Mutating a minibinder against a Ligilactobacillus animalis hydrolase

The surface this binder covers is a largely hydrophobic strand, together with the helices and loops on either side of it. It belongs to an alpha/beta hydrolase family protein from Ligilactobacillus animalis, and the sequence shown may be a single domain of that protein. The binder, 85 residues long, lays its own strand alongside the target's and covers the flanks with its second helix and a long loop. All structures and binding outcomes here are predictions from modeled complexes, not measurements.

Target sequence: MNYPLVSGEGGTTDLKFVRCKIFAVIEKYSEYILYVLGDSYGGYLASLLTDISRIKEVIVASGFISLRYQYLFSTERSWLKEYMDKGATDFFEIVQKKRVNSPILFIQGSADETTPIIQFDILKNNMKVHKLIGFKHREKGDKLNEVLKIILSQINK

Starting binder: MSETERAVRALRRLERVLRRRVRRLRREGRHRAARRTLARYGLAKFARVMLSDDDDNGIPSPRLDDDDDDVIDDLGVVVVFRDPA

Here is the predicted structure of the unmutated complex.
Amino acid sequence: MNYPLVSGEGGTTDLKFVRCKIFAVIEKYSEYILYVLGDSYGGYLASLLTDISRIKEVIVASGFISLRYQYLFSTERSWLKEYMDKGATDFFEIVQKKRVNSPILFIQGSADETTPIIQFDILKNNMKVHKLIGFKHREKGDKLNEVLKIILSQINK
Amino acid sequence: MSETERAVRALRRLERVLRRRVRRLRREGRHRAARRTLARYGLAKFARVMLSDDDDNGIPSPRLDDDDDDVIDDLGVVVVFRDPA
Repeated sequence: MNYPLVSGEGGTTDLKFVRCKIFAVIEKYSEYILYVLGDSYGGYLASLLTDISRIKEVIVASGFISLRYQYLFSTERSWLKEYMDKGATDFFEIVQKKRVNSPILFIQGSADETTPIIQFDILKNNMKVHKLIGFKHREKGDKLNEVLKIILSQINK
Repeated sequence: MSETERAVRALRRLERVLRRRVRRLRREGRHRAARRTLARYGLAKFARVMLSDDDDNGIPSPRLDDDDDDVIDDLGVVVVFRDPA
């Protein structure tokens, strides 16, 4: 399925779209503290916004940080290869270029087989991974409530 | 309709209520209450995003923003505001 806002350039177009909207709200709400939350693919996009220092914290739930890692464990997802072939970046590249200017928290299930937690093992101390033991990808019900409580506690600090 | 679909509808209604409440609390000068309400508004949106079906590729189902809302909820990305003081 193609997103209405996705062009043939894959994640680059999605990222440009989200960035434009983020900068618009930064201007309109300059007096507020801004958090950016990302879920799954939205977590991948959110991680790429960490160059924006105006963001107090980026919080990613059930996301991924490596296109190559995801493709190696999910070869059915041809869009991952397409993104890489078209030069889409990922969070690992931003880390290597020292462009992580906002804090980031990853909330990740240990039993998540869609976006496996092992890809986060290489992250540095200022990029925290909150492991949820036994959680699968995008849990519902009471487990979703546990994720939301973690997010709320971060925002209310 | 499914339990998930009912939850999504309920969250959309809650989002509208919370948005109106934030506006009211700001007009009344109740900034701490408005701040708390705005954060809950953003979390309600994120809960709705997490409950939405994704496609088989792990990409959340797209939802075009029908409201010209100041808050982003596209492509699985949600913005949450907190009043600094």

Each round mutates the best design so far, which at first is the starting binder.

1. Does mutating valine 80 to proline reduce the binder's affinity for the target? Prediction: Yes, affinity seems to fall sharply. Val80, in the binder's strand, makes a backbone hydrogen bond with target Tyr35 and rests against target Leu37 and Ile155. With proline, the binder cannot be placed reliably. Proline has no amide hydrogen and restricts the backbone, so it probably disrupts the pairing of the strands. Val80 stays.

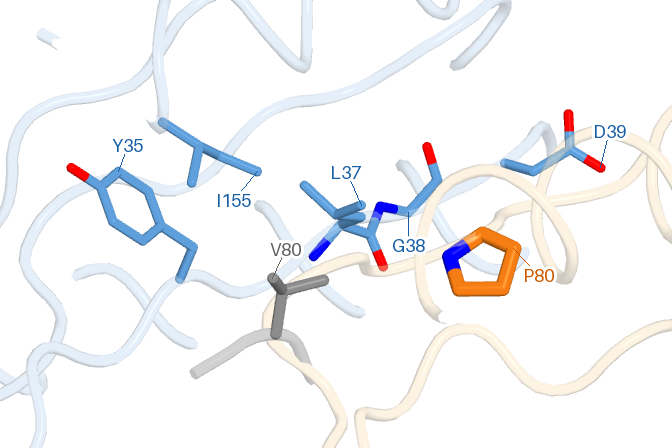
Valine 80 to proline, overlaid on the earlier pose, with the old side chain gray, the new one orange, and target residues including Tyr35, Leu37 and Ile155 blue. In every panel, a dashed line is a polar contact in that particular model; the text counts only contacts that most of the models share.

2. Is the leucine 75 to valine variant likely to gain or lose affinity? Prediction: Likely to lose affinity. Leu75, in the loop just before the binder's strand, touches target Tyr3, Asp14 and Leu45 and shares a backbone hydrogen bond with target Gly42. The variant has no dependable modeled position. Valine is shorter and branches next to the backbone, so it may fill this site poorly. The mutation is dropped.

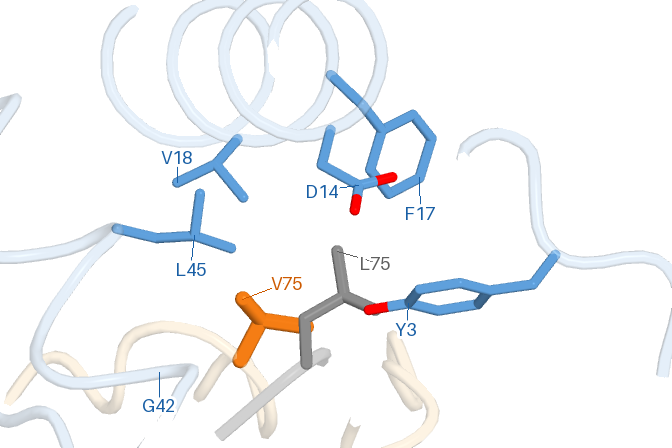
Leucine 75 to valine, with target Tyr3, Asp14, Phe17, Val18, Gly42 and Leu45.

3. Does changing glycine 76 to tyrosine improve binding? Prediction: No, it is a large regression. Gly76 leads into the binder's strand, its backbone hydrogen bonded to that of target Asp39. With tyrosine, no convincing complex emerges. There may be no room for a ring where the backbones run so close, and Gly76 is retained.

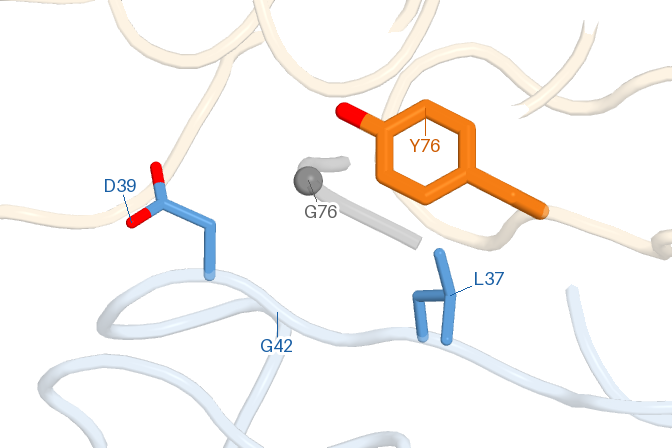
Glycine 76 to tyrosine, overlaid on the earlier pose beside target Leu37, Asp39 and Gly42.

4. Does mutating aspartate 55 to serine reduce affinity? Prediction: No, affinity seems steady. Asp55, in the binder's third helix, only grazes target Met1, and serine similarly brushes target Asn2. Elsewhere, binder Val49 meets target Asp39 and binder Leu51 meets target Lys140, to no evident benefit. The charge at this peripheral position appears to matter little. The mutation is not kept.

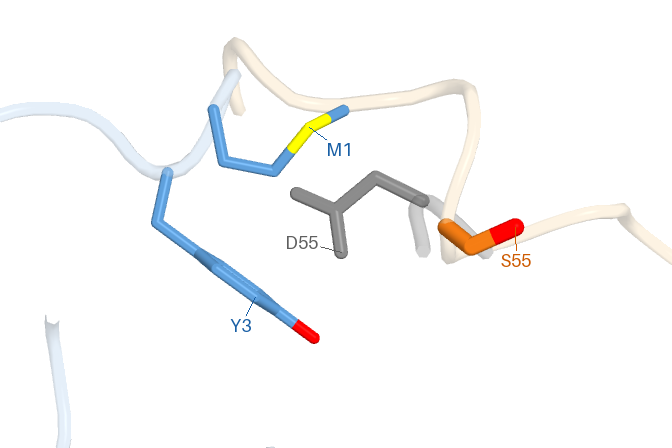
Aspartate 55 to serine, near target Met1 and Tyr3.

5. Is the alanine 47 to valine variant likely to gain or lose affinity? Prediction: Likely neither; affinity probably holds. Either side chain, on the binder's second helix, leans on target Leu148, so the added bulk finds no new partner. Contacts appearing elsewhere, including a salt bridge from binder Asp69 to target Lys28, bring no clear advantage. Ala47 stays.

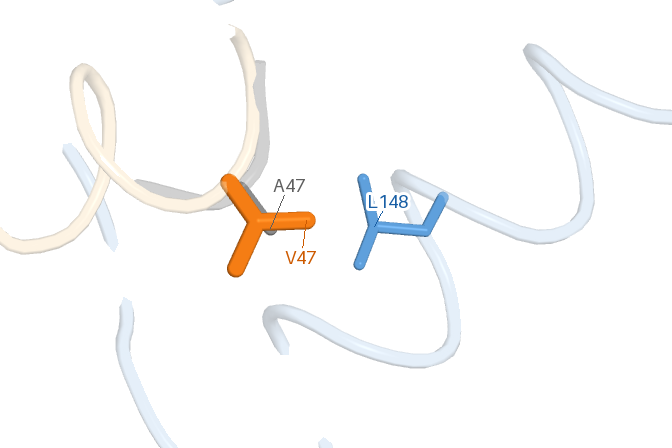
Alanine 47 to valine, beside target Leu148.

6. Does the glycine 76 to serine variant represent an improvement in binding? Prediction: No, a regression. Where glycine bonds to the backbone of target Asp39, serine leaves the binder's placement uncertain. The predicted loss is smaller than with tyrosine. That even a small side chain hurts suggests tight space, or a backbone shape that glycine adopts most easily. Gly76 remains.

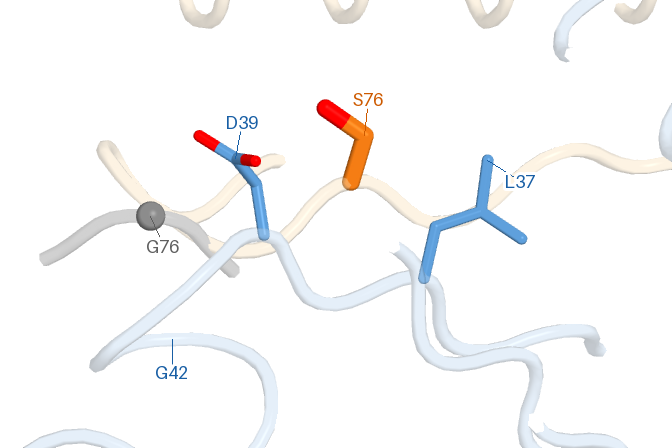
Glycine 76 to serine, overlaid on the earlier pose beside target Leu37, Asp39 and Gly42.

7. Do valine 71 to leucine and leucine 75 to tyrosine together reduce affinity? Prediction: No, affinity seems to increase. Binder Tyr75 keeps leucine's contacts with target Asp14 and Leu45 and the backbone bond to Gly42. It leaves target Tyr3, but reaches Phe17, Val18 and Tyr41 and hydrogen bonds to Asp14. A ring tipped with a hydroxyl plausibly suits this hydrophobic pocket with its acidic neighbor. Binder loop position 71 has no consistent target contact before or after, so tyrosine is the likelier cause, though neither mutation is tested alone. Both are carried forward.

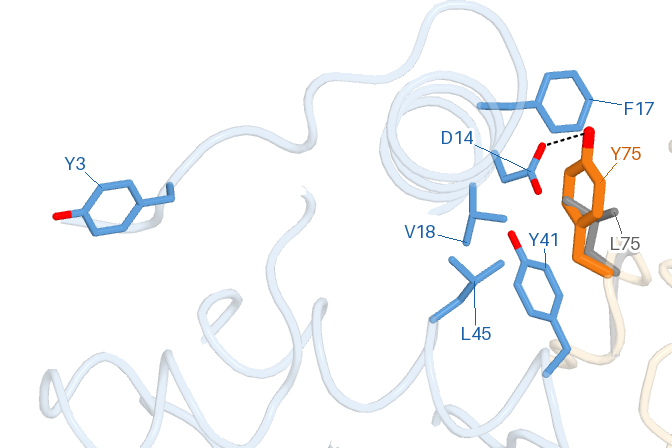
Leucine 75 to tyrosine, among target Tyr3, Asp14, Phe17, Val18, Tyr41 and Leu45.

8. Is the aspartate 83 to glutamate variant likely to gain or lose affinity? Prediction: Likely to lose affinity. Asp83, just past the binder's strand, has no lasting target contact, and the longer glutamate only skims target Ile33. Target Tyr29 loses its hydrogen bond with binder Arg26 and its contact with binder Leu38, while binder Met50 and Arg82 gain contacts. These scattered shifts do not clearly explain the result. Asp83 stays.

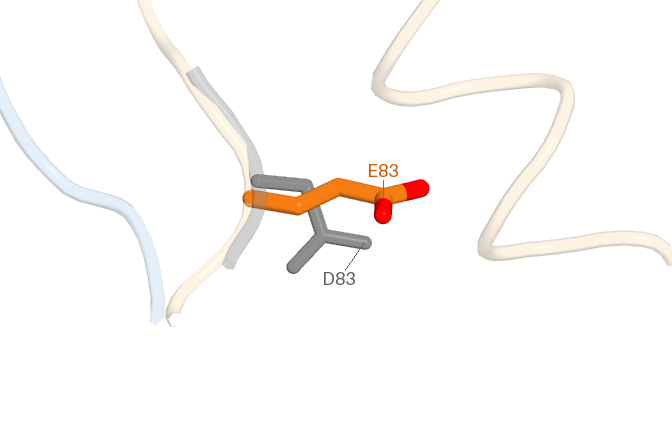
Aspartate 83 to glutamate, with no target residue near enough to draw.

9. Does changing alanine 39 to phenylalanine improve binding? Prediction: Yes, an improvement. Ala39, on the binder's second helix, does not reliably reach the target, whereas phenylalanine lies against Leu152 and Ile155 on a target helix. Covering this hydrophobic patch probably outweighs losses nearby, such as the contact between binder Val80 and target Ile155. Phe39 joins the best design so far.

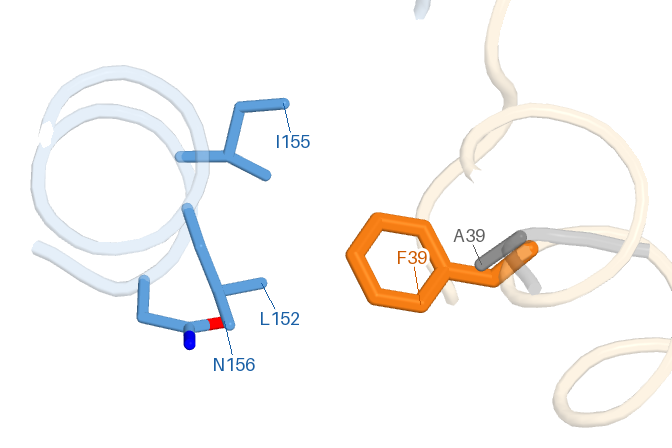
Alanine 39 to phenylalanine, with target Leu152, Ile155 and Asn156.

10. Do proline 60 to valine and isoleucine 72 to aspartate together reduce affinity? Prediction: Yes, affinity seems to decrease. Both sit in the binder's long loop. Pro60 touches target Tyr41, while valine finds no regular partner. Ile72 lies against target Lys21 and Ile22, and aspartate trades that packing for a salt bridge to Lys21. The ion pair may not repay the lost hydrophobic contact, and removing proline may loosen the loop, but the effects cannot be separated. Neither mutation is kept.

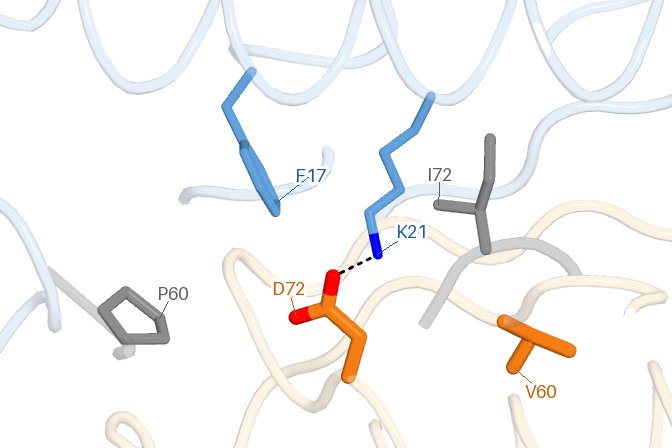
Isoleucine 72 to aspartate and proline 60 to valine, with the old binder overlaid on the new pose near target Phe17 and Lys21.

11. Is the alanine 47 to leucine variant likely to gain or lose affinity? Prediction: Likely neither; affinity probably holds. Leucine keeps alanine's contact with target Leu148 and extends to Leu144. Meanwhile, binder Leu43 replaces binder Phe39 against target Leu152. As with valine, extra hydrophobic bulk seems tolerated here but unrewarded, and Ala47 remains.

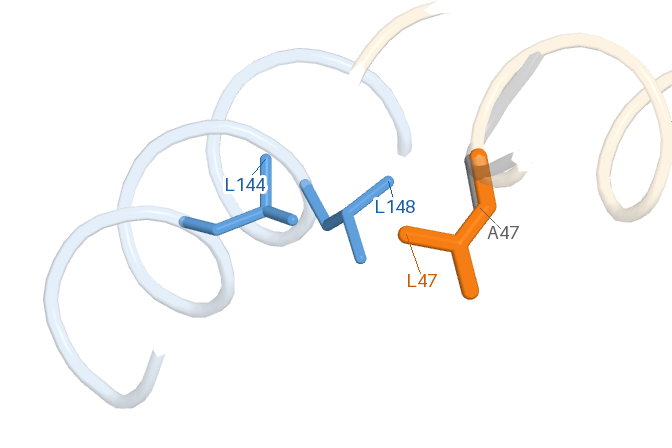
Alanine 47 to leucine, beside target Leu144 and Leu148.

12. Does combining asparagine 57 to valine with phenylalanine 81 to valine improve binding? Prediction: No; binding is neither better nor worse. In the binder's third helix, Asn57 hardly reaches target Arg77, while valine settles against target Trp79 and Thr114. In the binder's strand, Val81 keeps phenylalanine's contacts with target Tyr29 and Tyr32 but loses Val25 and Leu34. A gain may offset a loss, or both mutations may be neutral. Neither is carried forward.

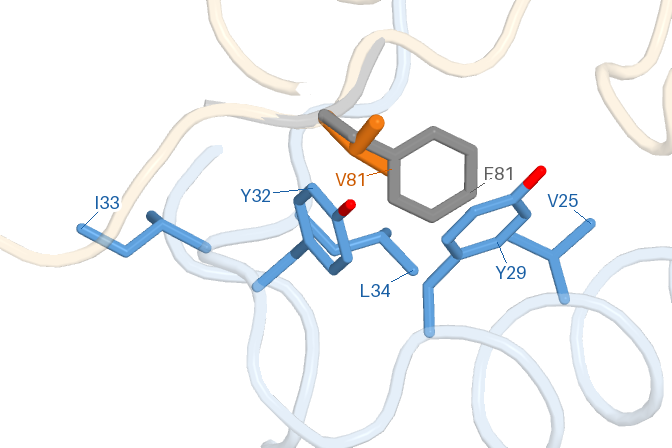
Phenylalanine 81 to valine, with target Val25, Tyr29, Tyr32, Ile33 and Leu34.

13. Does mutating phenylalanine 81 to aspartate reduce affinity? Prediction: Yes, affinity seems to drop steeply. Binder Phe81 nestles among target Val25, Tyr29, Tyr32 and Leu34, and the aspartate variant yields no trustworthy arrangement. Burying a charge among these aromatic and aliphatic side chains would strip it of water with no opposite charge to compensate, which probably explains the loss. The mutation is dropped.

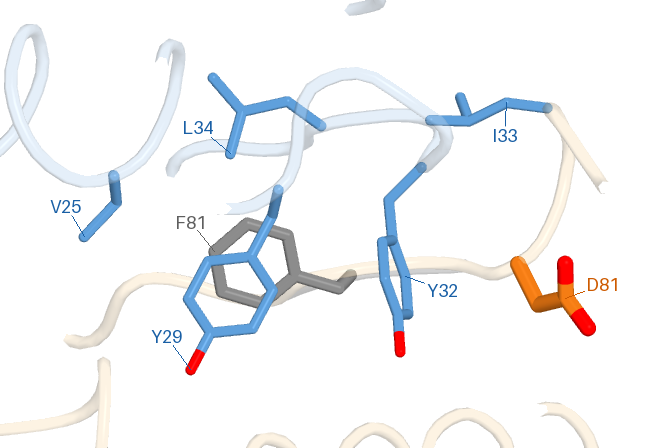
Phenylalanine 81 to aspartate, overlaid on the earlier pose among target Val25, Tyr29, Tyr32, Ile33 and Leu34.

14. Is the phenylalanine 39 to leucine variant likely to gain or lose affinity? Prediction: Likely to lose affinity. Binder Phe39 spans target Leu152 and Ile155, but leucine reaches only Ile155. Together with round 9, this suggests that the patch needs a side chain broad enough to cover it. Phe39 stays.

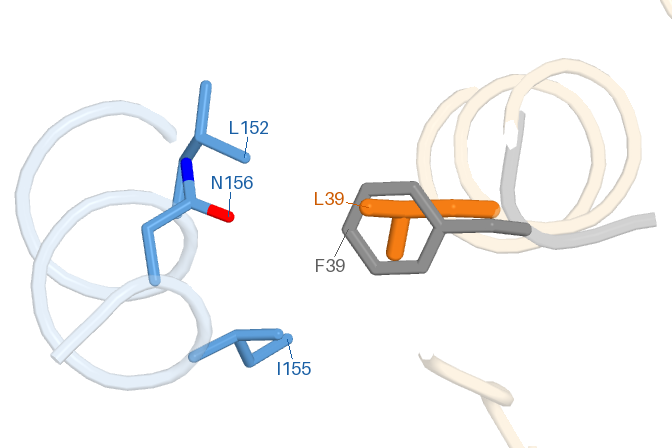
Phenylalanine 39 to leucine, with target Leu152, Ile155 and Asn156.

15. Does the phenylalanine 81 to leucine variant represent an improvement in binding? Prediction: Yes, an improvement. Leucine gives up target Val25 but retains Tyr29, Tyr32 and Leu34, the last of which valine misses. Elsewhere, binder Asp68 gains a backbone hydrogen bond to target Lys28, and binder Val77 meets target Val18. Leucine may fill the site while letting neighboring segments settle, though its own contacts do not explain the gain. Leu81 is carried forward.

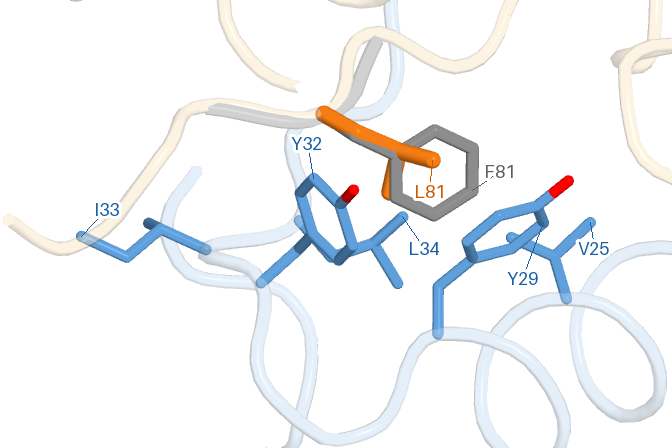
Phenylalanine 81 to leucine, with target Val25, Tyr29, Tyr32, Ile33 and Leu34.

16. Does mutating leucine 38 to arginine reduce affinity? Prediction: No, affinity seems steady. On the binder's second helix, both residues lie against target Tyr29 and Tyr32, and arginine adds a hydrogen bond to Tyr32. Its long hydrocarbon stem probably substitutes for leucine. The new bond may be offset by losses between binder Asp68 and target Lys28, and between binder Asp74 and target Lys21. Leu38 remains.

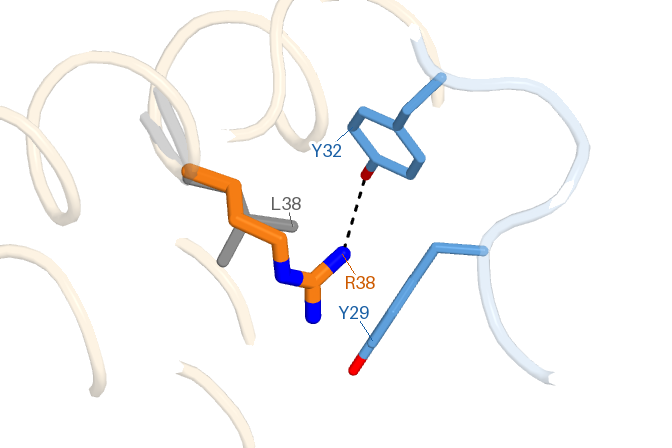
Leucine 38 to arginine, beside target Tyr29 and Tyr32.

17. Is the arginine 82 to asparagine variant likely to gain or lose affinity? Prediction: Likely neither; affinity probably holds. At the end of the binder's strand, asparagine preserves the backbone pairing with target Ile33 and the contact with Tyr35, but lacks arginine's hydrogen bond to the backbone of target Ile155. The strand pairing may matter more here than side chain length or charge. Arg82 stays.

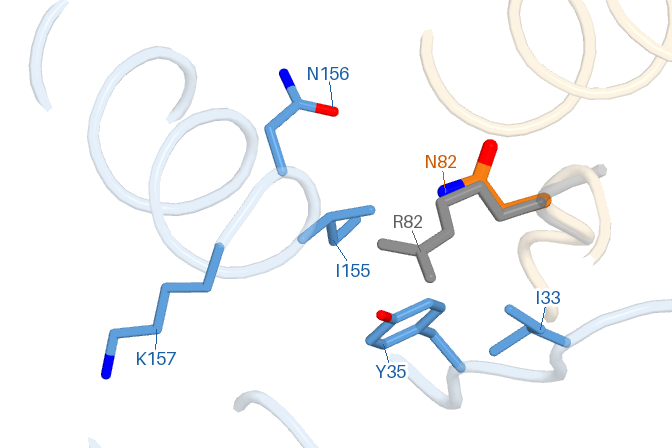
Arginine 82 to asparagine, with target Ile33, Tyr35, Ile155, Asn156 and Lys157.

The best design overall comes from round 15. It carries alanine 39 to phenylalanine, valine 71 to leucine, leucine 75 to tyrosine and phenylalanine 81 to leucine. It is predicted to bind far better than the starting binder, and its interface is modeled with confidence. In this complex, binder Leu71 also reaches target Tyr29.

Final binder: MSETERAVRALRRLERVLRRRVRRLRREGRHRAARRTLFRYGLAKFARVMLSDDDDNGIPSPRLDDDDDDLIDDYGVVVVLRDPA

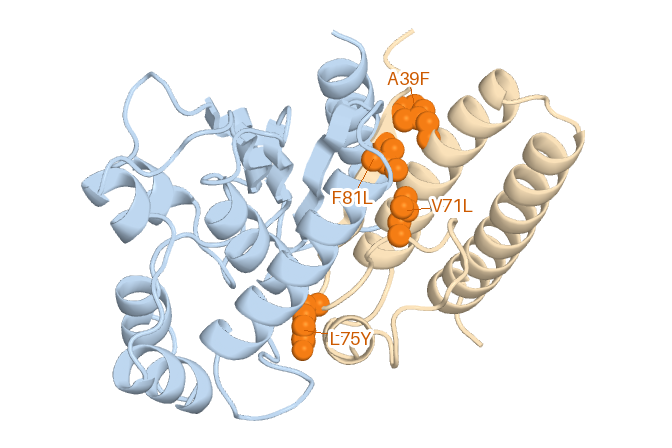
The whole final complex, with the target pale blue, the binder pale orange, and side chains that differ from the start as orange spheres.

The predictions favor a binder whose backbone, from Gly76 to Arg82, pairs with the target strand between Ile33 and Asp39, with well-fitted hydrophobic side chains around it. They prefer a broad aromatic ring at binder position 39, over target Leu152 and Ile155, and leucine at 81, against target Tyr29, Tyr32 and Leu34. They also favor tyrosine at 75, tested only alongside Leu71, where it fills a hydrophobic pocket and hydrogen bonds to target Asp14. Binder Phe46 and Met50, and the salt bridges to target Lys21 and Arg138, also support the modeled interface, but no round tests them directly.

The predictions argue against proline at binder position 80, replacing Gly76, a negative charge at 81, and smaller side chains at 39 or 75. They also disfavor glutamate at 83 and the combination of valine at 60 with aspartate at 72. Binder positions 38, 47, 55 and 82 accept the mutations tried with little change in predicted affinity.